Scientist: The target is a DUF5915 domain-containing protein from Actinomycetes.

Target sequence: MPHPFDVVRVVQNARREAGLDVSDRIALTIAVPEGISATIETHNAYIAHETLAKSIAVKDSLGDGYTGTVGDGHEIRVSVTKVD

Starting minibinder: SEYYLFALFPADDGLEVNLQFDPKKNKLMAFVSGGDLSEEEARKKAEDLAKKAGFVVSGGELNPPYLDEDFEKRFQEAAKKAKTAEEFLKLLAQ

The predicted pose of the binder on its target:
Amino acid sequence: MPHPFDVVRVVQNARREAGLDVSDRIALTIAVPEGISATIETHNAYIAHETLAKSIAVKDSLGDGYTGTVGDGHEIRVSVTKVD
Amino acid sequence: SEYYLFALFPADDGLEVNLQFDPKKNKLMAFVSGGDLSEEEARKKAEDLAKKAGFVVSGGELNPPYLDEDFEKRFQEAAKKAKTAEEFLKLLAQ
């Protein structure tokens, strides 16, 4: 099972790649295999707090976004959009 | 296809409200955390907030007066606009 911190790390890397300030709030979209979505659902508040997300959408795929790995090499993709 | 959506907002008294929507079941739930609330007190607070905004609460599920096929999109757009849980719920209840 991938650790929720792995998800936070991928999102923080995506924030840096997007050129966001450390204090920017975001709308977060996470594309994951179905088996990983439970980790995000269980730890949603932790992930949102650590990444400054106002909202999180969890889905099965994204056409565009930042790709990272969690756990034992499971690939996920994230999209961050600055809000406010 | 989406698995689910979350949005987190501050509420009165330093509390936080987590709104969770499952688009496959058209199921909206609200959870309150913070303060020294018991699990039952937190659940009741979430229900009271939703009722004040115009939702009908049944079995822990929030039923908006206007649920349509675009509710998922309305959820995401409201999350961008709202700054508090009360504002978010009112936008969704429209």

All structures and effects on binding here are computed estimates, untested by experiment.

Binder Phe6, in the first strand, packs against target Glu41, Asn44 and Ile56 and pairs its backbone with Ile56. Does Phe6Glu bring stronger binding than the starting design, our template?

Colleague: No, predicted binding weakens greatly, and no reliable complex emerges. Glutamate probably fails to cover Ile56 and brings negative charge near Glu41.

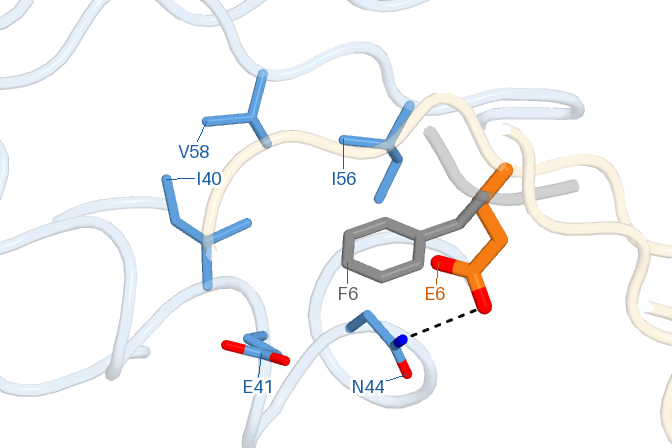
Phe6Glu near target Glu41, Asn44 and Ile56, with the old side chain gray, the new one orange and target residues blue. Throughout, dashed lines are the polar contacts of just the one model drawn; the description keeps to bonds found in a majority of the models.

Scientist: Binder Ala79, in the second helix, hydrogen-bonds through its backbone to target Lys54. What is the net effect of Ala79Tyr?

Colleague: A large predicted loss, leaving the binder's placement uncertain. The bulky ring may crowd a spot where the backbone needs to approach Lys54.

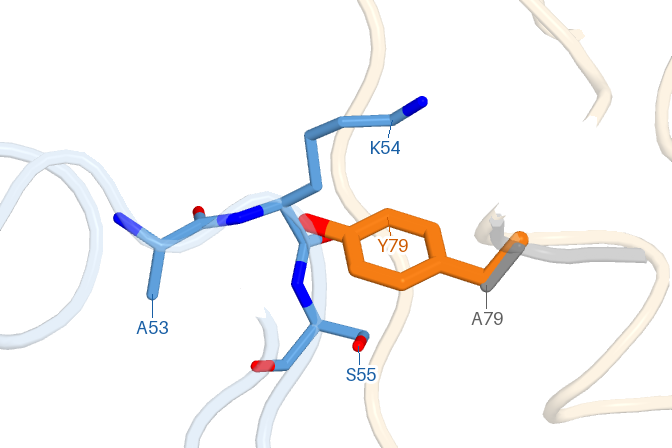
Ala79Tyr laid onto the template's pose, near target Ala53, Lys54 and Ser55.

Scientist: In the binder's second strand, Glu16 hydrogen-bonds to and packs against target His49, while Gln20 grazes target Asn44. Loop residue Leu67 has no steady contact. Should I expect Glu16Thr/Gln20Asn/Leu67Asp to boost binding?

Colleague: No, expect a steep decline, with no dependable pose. Threonine may not reach His49, or aspartate may unsettle the loop, but the causes can't be separated.

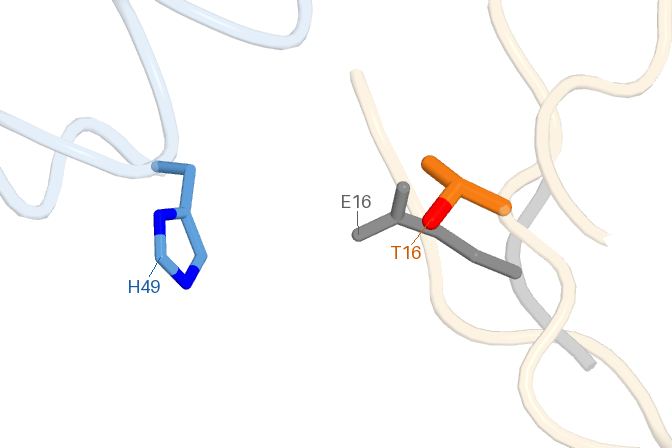
Glu16Thr beside target His49.

Scientist: Binder Lys80, in the second helix, also bonds to target Lys54 through its backbone. Does Lys80Tyr strengthen binding?

Colleague: No, modelled binding is far weaker. The tyrosine packs on target Ala27 and Val83, but the Lys54 bond goes, and binder Leu8 loses target Ala45 and His49. The ring's new contacts seem to come at the expense of the main interface.

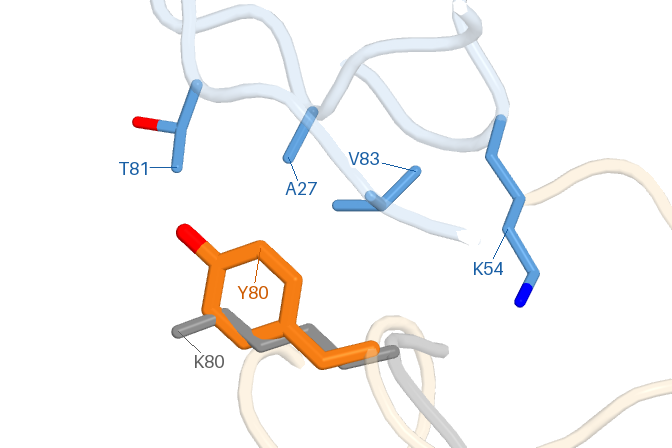
Lys80Tyr with target Ala27, Lys54, Thr81 and Val83.

Scientist: The backbone of binder Ala82, in the following loop, bonds to target Lys54 too. What does Ala82Arg do overall?

Colleague: It gives a large computed loss and no trustworthy complex. A long, positive side chain may disturb the turn that receives Lys54.

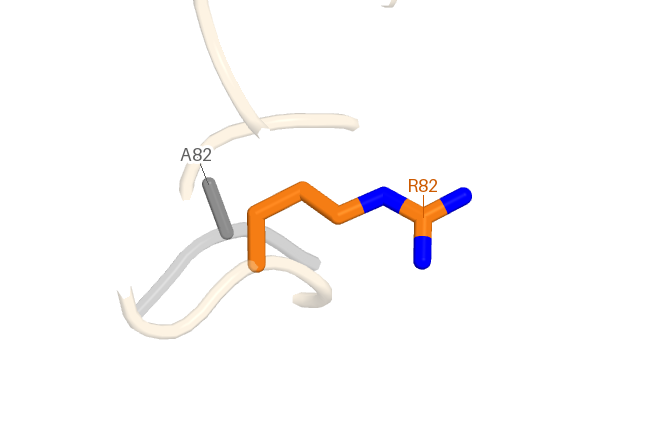
Ala82Arg, with no target residue close enough to be drawn.

Scientist: Binder Tyr4 packs on target Ser37, Glu41 and Val58, bonds to the backbone of the first two, and pairs with Val58. Should I expect a boost from Tyr4Thr/Phe6Thr/Ala82Glu, which also alters the residues facing target Ile56 and Lys54?

Colleague: No, expect a sharp drop, with no convincing docking. Threonine suits strands but covers much less surface than either ring. Glu82 may share the blame.

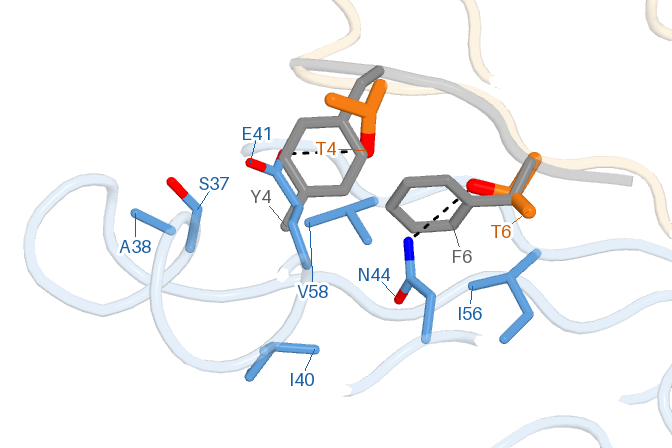
Tyr4Thr and Phe6Thr near target Ser37, Glu41, Asn44, Ile56 and Val58.

Scientist: Does Phe6Gln/Glu16Ile/Gln20Glu, at the binder positions facing target Ile56, His49 and Asn44, tighten binding?

Colleague: No, it is predicted to be much weaker, and the pose is unresolved. Plausibly, glutamine is too polar for position 6, isoleucine cannot hydrogen-bond to His49, and Glu20 repels target Glu41. None is tested alone.

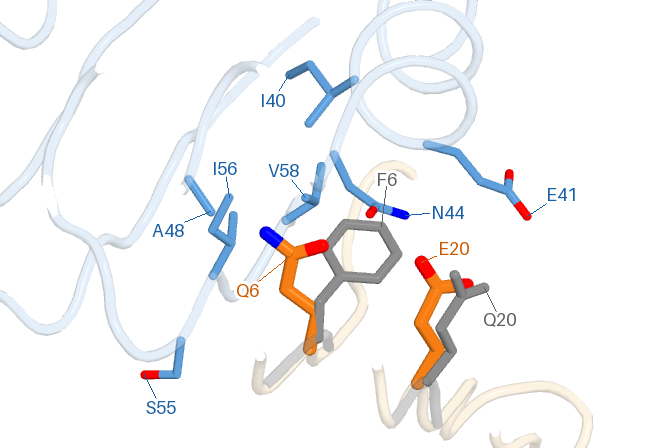
Phe6Gln and Gln20Glu laid onto the template's pose, near target Glu41, Asn44 and Ile56.

Scientist: Binder Ser1 hydrogen-bonds to target Asp60, Ala7 brushes target Lys54 and Ser55, and Gln76 brushes target Ala57. What is the net effect of Ser1His/Ala7Trp/Gln76Leu?

Colleague: A heavy predicted loss, without a credible pose. Tryptophan might obstruct the pairing of binder and target strands, though that is only a guess.

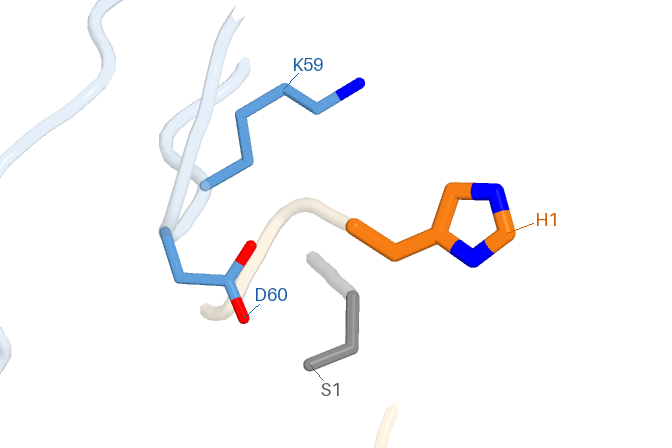
Ser1His laid onto the template's pose, beside target Lys59 and Asp60.

Scientist: Binder Tyr3 bonds to the backbone of target Val32 and Glu34, pairs with Val58, and packs from Glu34 and Ser37 across to Asp60. Should Ser1Ala/Tyr3Trp/Gln20Ala help, given that it also trims the residues at target Asp60 and Asn44?

Colleague: No, expect a large decline and no settled arrangement. The hydroxyls at positions 1 and 3 disappear, and tryptophan may fit poorly, but no single cause stands out.

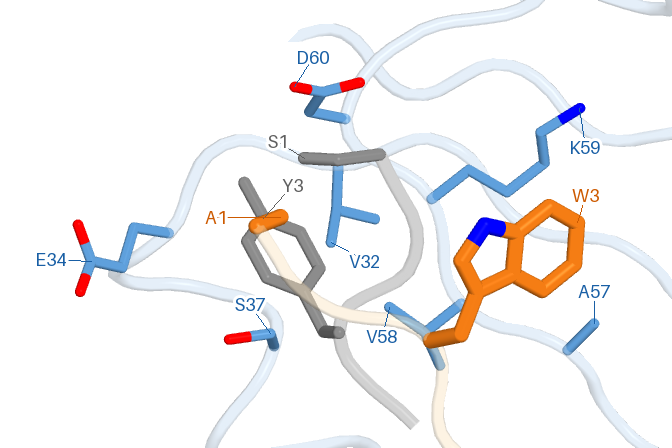
Tyr3Trp and Ser1Ala near target Val32, Glu34, Ser37 and Asp60.

Scientist: Does Tyr3Arg/Phe6Leu/Lys80Thr, at the binder's contacts with target Glu34, Ile56 and Lys54, improve on the template?

Colleague: No, predicted binding roughly matches it, so the template stays. Arg3 forms a salt bridge with target Asp60, while binder Ser1 loses its backbone bonds there. Leu6 still packs on Asn44 and Ile56, and Thr80 keeps the Lys54 bond. Another hydrophobic residue apparently can serve at position 6.

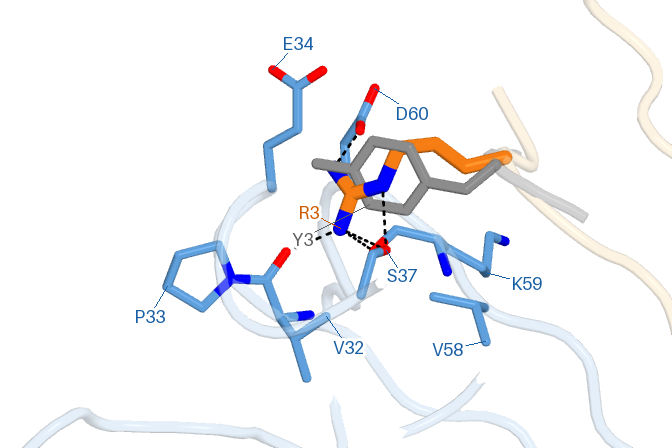
Tyr3Arg among target Val32, Glu34, Ser37, Lys59 and Asp60.

Scientist: Binder Glu2 forms a salt bridge with target Lys59. What is the net effect of Glu2Phe/Glu16Lys/Gln76Glu, which also changes the residues at target His49 and Ala57?

Colleague: Essentially none is predicted, and it isn't kept. Phe2 packs on Ala57 and Lys59, Glu76 bonds to target Thr29, and Lys16 lets go of His49. Gains may offset losses, so the His49 bond looks replaceable.

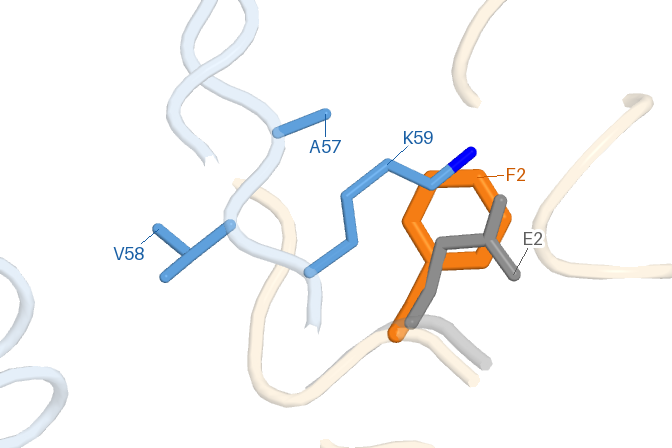
Glu2Phe beside target Ala57, Val58 and Lys59.

Scientist: Binder Leu8, in the first strand, packs on target Ala45, Ala48 and His49 and pairs with Lys54. Should I expect Leu8Gln to boost binding?

Colleague: Yes, a large boost is predicted, and this becomes the template. Gln8 keeps the pairing and the Ala48 contact, and hydrogen-bonds to the backbone of Ala45 and His49. Binder Tyr4 gains a bond to target Asn44, and Phe6 shifts from Glu41 toward Ala45. The amide likely satisfies polar groups on the target helix that leucine could only cover.

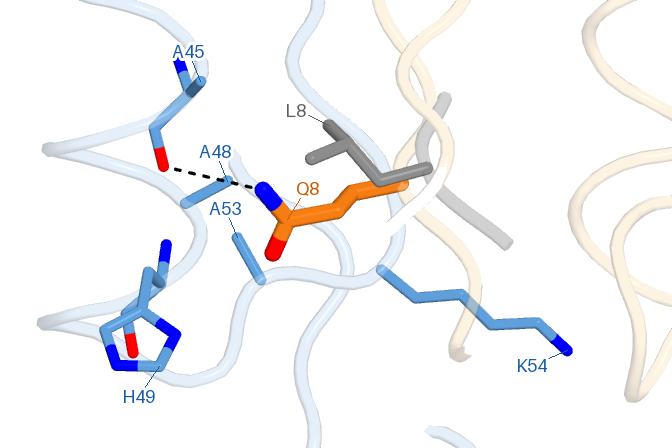
Leu8Gln against target Ala45, Ala48 and His49.

Scientist: Binder Tyr66 sits in a loop with no lasting target contact. Does Tyr66Ser strengthen binding?

Colleague: No, computed binding is about the same. Serine also stays clear of the target, which probably explains it. The template keeps Tyr66.

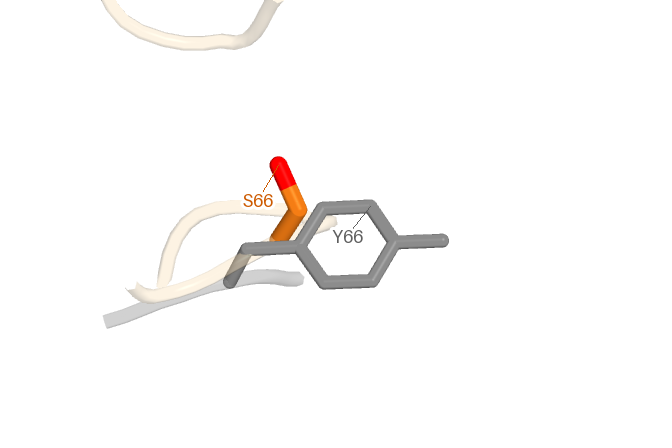
Tyr66Ser, with no target residue near enough to be drawn.

Scientist: Binder Tyr3 still reaches target Val32 and Glu34, Tyr4 lies on target Glu41, Asn44 and Val58, and Phe9 rests on target Lys54. What is the net effect of Tyr3Ile/Tyr4His/Phe9Glu?

Colleague: A predicted loss. Ile3 gives up Val32 and Glu34, His4 loses Asn44, and Glu9 scarcely meets Lys54. Binder Gln8 also loses its bonds to the target helix, which may matter most, although the responsible mutation is unclear.

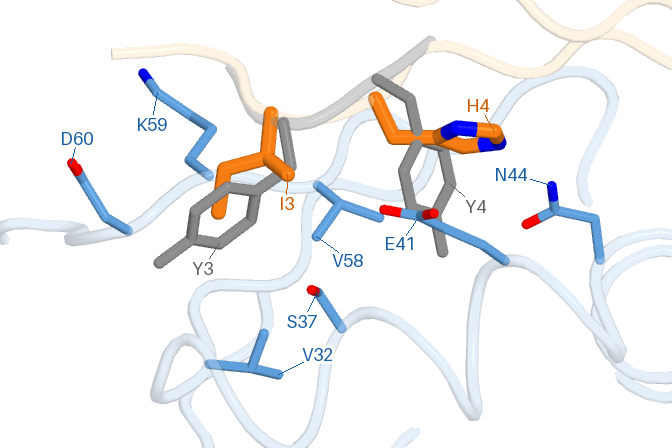
Tyr3Ile and Tyr4His near target Val32, Glu41, Asn44 and Val58.

Scientist: Binder Ala7, Phe9 and Lys80 all touch target Lys54, Ala7 only lightly. Should I expect a boost from Ala7Asp/Phe9Tyr/Lys80Thr?

Colleague: No, expect a severe decline. Asp7 forms salt bridges with target Arg25 and Lys54, but the binder shifts, Tyr9 and Thr80 lose contact, and Tyr3 leaves target Val32 and Glu34. The new charge pairs may pull the strand out of position.

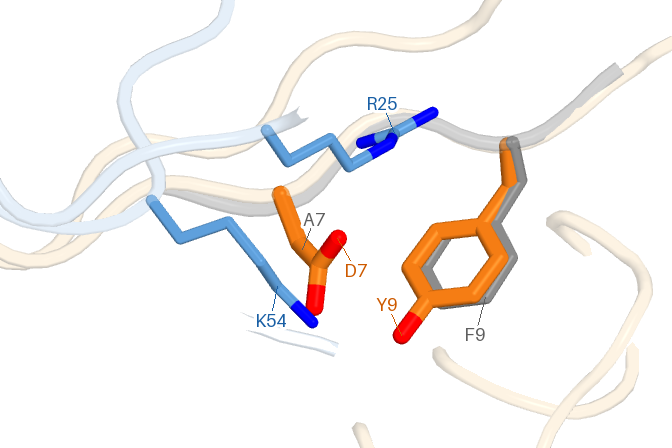
Ala7Asp and Phe9Tyr near target Arg25 and Lys54, with the old binder laid onto the new pose.

Scientist: Binder Phe6 now covers target Asn44, Ala45, Ala48 and Ile56, Gln8 bonds to the target helix, and Glu16 holds target His49. Does Phe6Arg/Gln8Tyr/Glu16Arg bring stronger binding?

Colleague: No, predicted binding weakens greatly. Arg6 forms a salt bridge with target Glu41 but stops packing on Ile56, Tyr8 turns toward Asn44, and Arg16 leaves His49. The salt bridge seemingly can't replace the lost packing and Gln8's bonds.

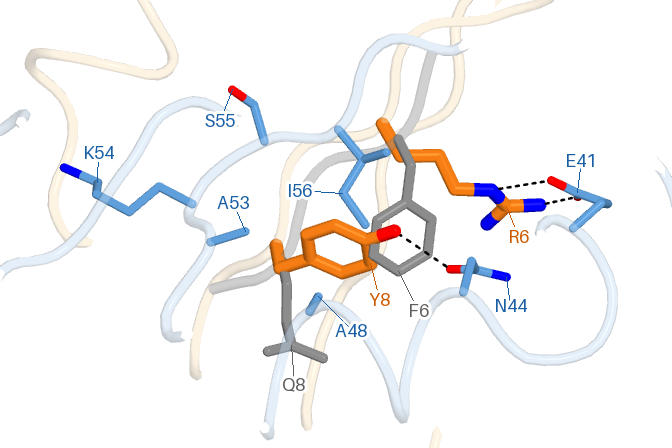
Gln8Tyr and Phe6Arg near target Glu41, Asn44, Ala48 and Ile56.

Scientist: Binder Tyr3 spans target Val32 to Asp60, Gln20 now bonds to target Glu41 and Asn44, and Ala93, in the third helix, makes no steady contact. What is the net effect of Tyr3Asn/Gln20Asn/Ala93Lys?

Colleague: A predicted gain, making this the template. Asn3 packs only on target Lys59, Asn20 just skims Asn44, and Lys93 stays off the target. Binder Lys24 gains a salt bridge with target Glu34, perhaps because the ring has gone. With so much contact lost, the interface doesn't fully explain the gain, and no single mutation earns the credit.

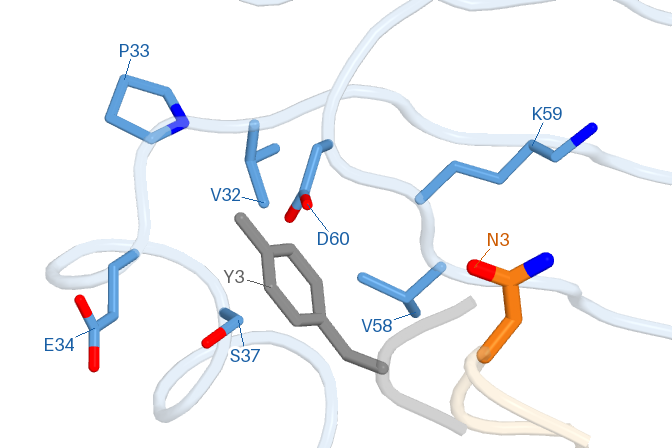
Tyr3Asn near target Val32, Glu34, Lys59 and Asp60.

Scientist: Binder Gln8 still bonds to the backbone of target Ala45 and His49. Should I expect Gln8Tyr alone to boost binding?

Colleague: No, expect a decline. Tyr8 packs more broadly and bonds to target Asn44, but Gln8's helix bonds vanish, Tyr4 loses its Asn44 bond, and Phe6 loses Ala45 and Ala48. The ring appears to compete with its neighbors.

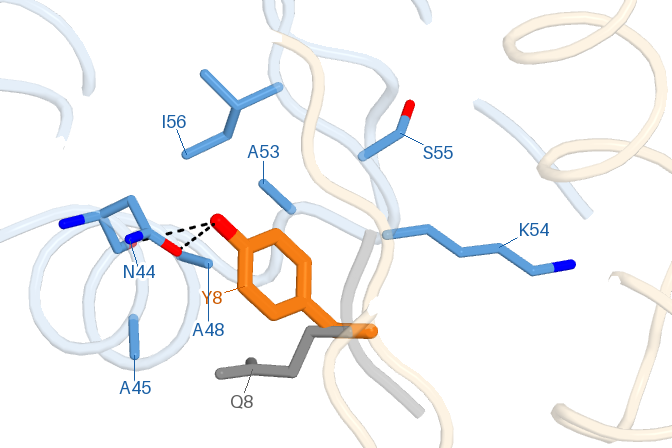
Gln8Tyr among target Asn44, Ala45, Ala48, Ser55 and Ile56.

Scientist: Binder Ala7 lightly touches target Lys54 and Ser55, Glu16 bonds to target His49, and Ser33, in the third strand, grazes target Ala45. Does Ala7Glu/Glu16Ser/Ser33Tyr strengthen binding?

Colleague: No, modelled binding is far weaker, with no reliable pose. Tyr33 may crowd the target helix, or Glu7 may displace the strand; either is speculation.

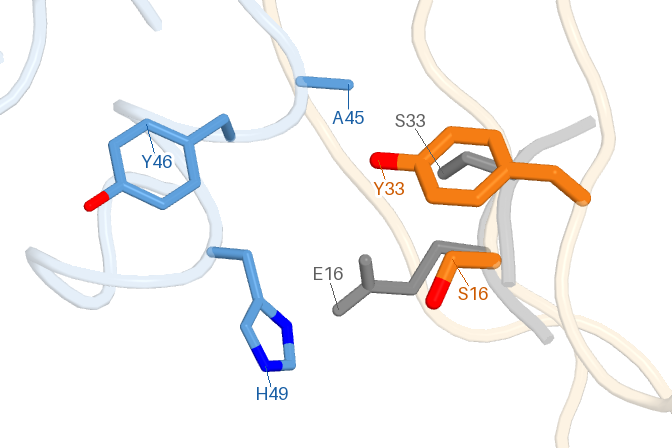
Ser33Tyr and Glu16Ser laid onto the template's pose, near target Ala45, Tyr46 and His49.

Scientist: Which design is best overall?

Colleague: The one carrying Tyr3Asn/Leu8Gln/Gln20Asn/Ala93Lys, with a confidently modelled interface and much stronger predicted binding than the start.

Final sequence: SENYLFAQFPADDGLEVNLNFDPKKNKLMAFVSGGDLSEEEARKKAEDLAKKAGFVVSGGELNPPYLDEDFEKRFQEAAKKAKTAEEFLKLLKQ

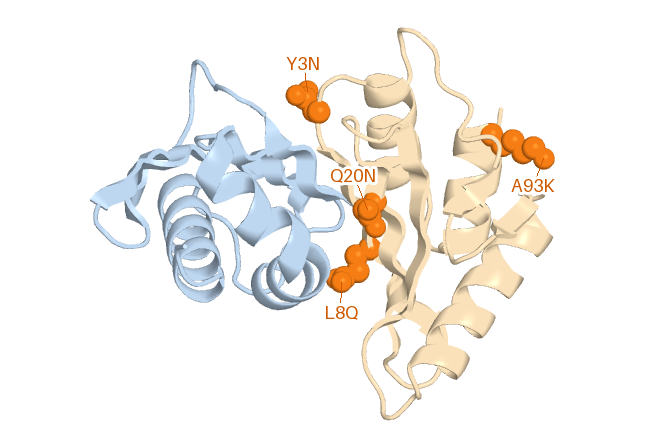
The final complex, with the target pale blue, the binder pale orange and side chains that differ from the start as orange spheres.

Scientist: What does this target want from a binder?

Colleague: The predictions favor a strand whose positions 4, 6 and 8 pair with target Val58, Ile56 and Lys54 while their side chains meet the adjacent helix. They favor tyrosine at 4, a hydrophobic residue such as phenylalanine at 6 and, most clearly, glutamine at 8 to bond with the helix backbone.

Around that strand, the best design has Glu16 at target His49, Lys24 at target Glu34, and the backbone of binder residues 79, 80 and 82 holding target Lys54. Position 3 needs no ring.

The predictions argue against polar residues at 6, tyrosine at 8, 79 or 80, and arginine at 82. Replacing Ala7 also looks risky, though it only ever changes alongside other mutations. Extra contacts are poor bargains when they disturb the central strand's fit.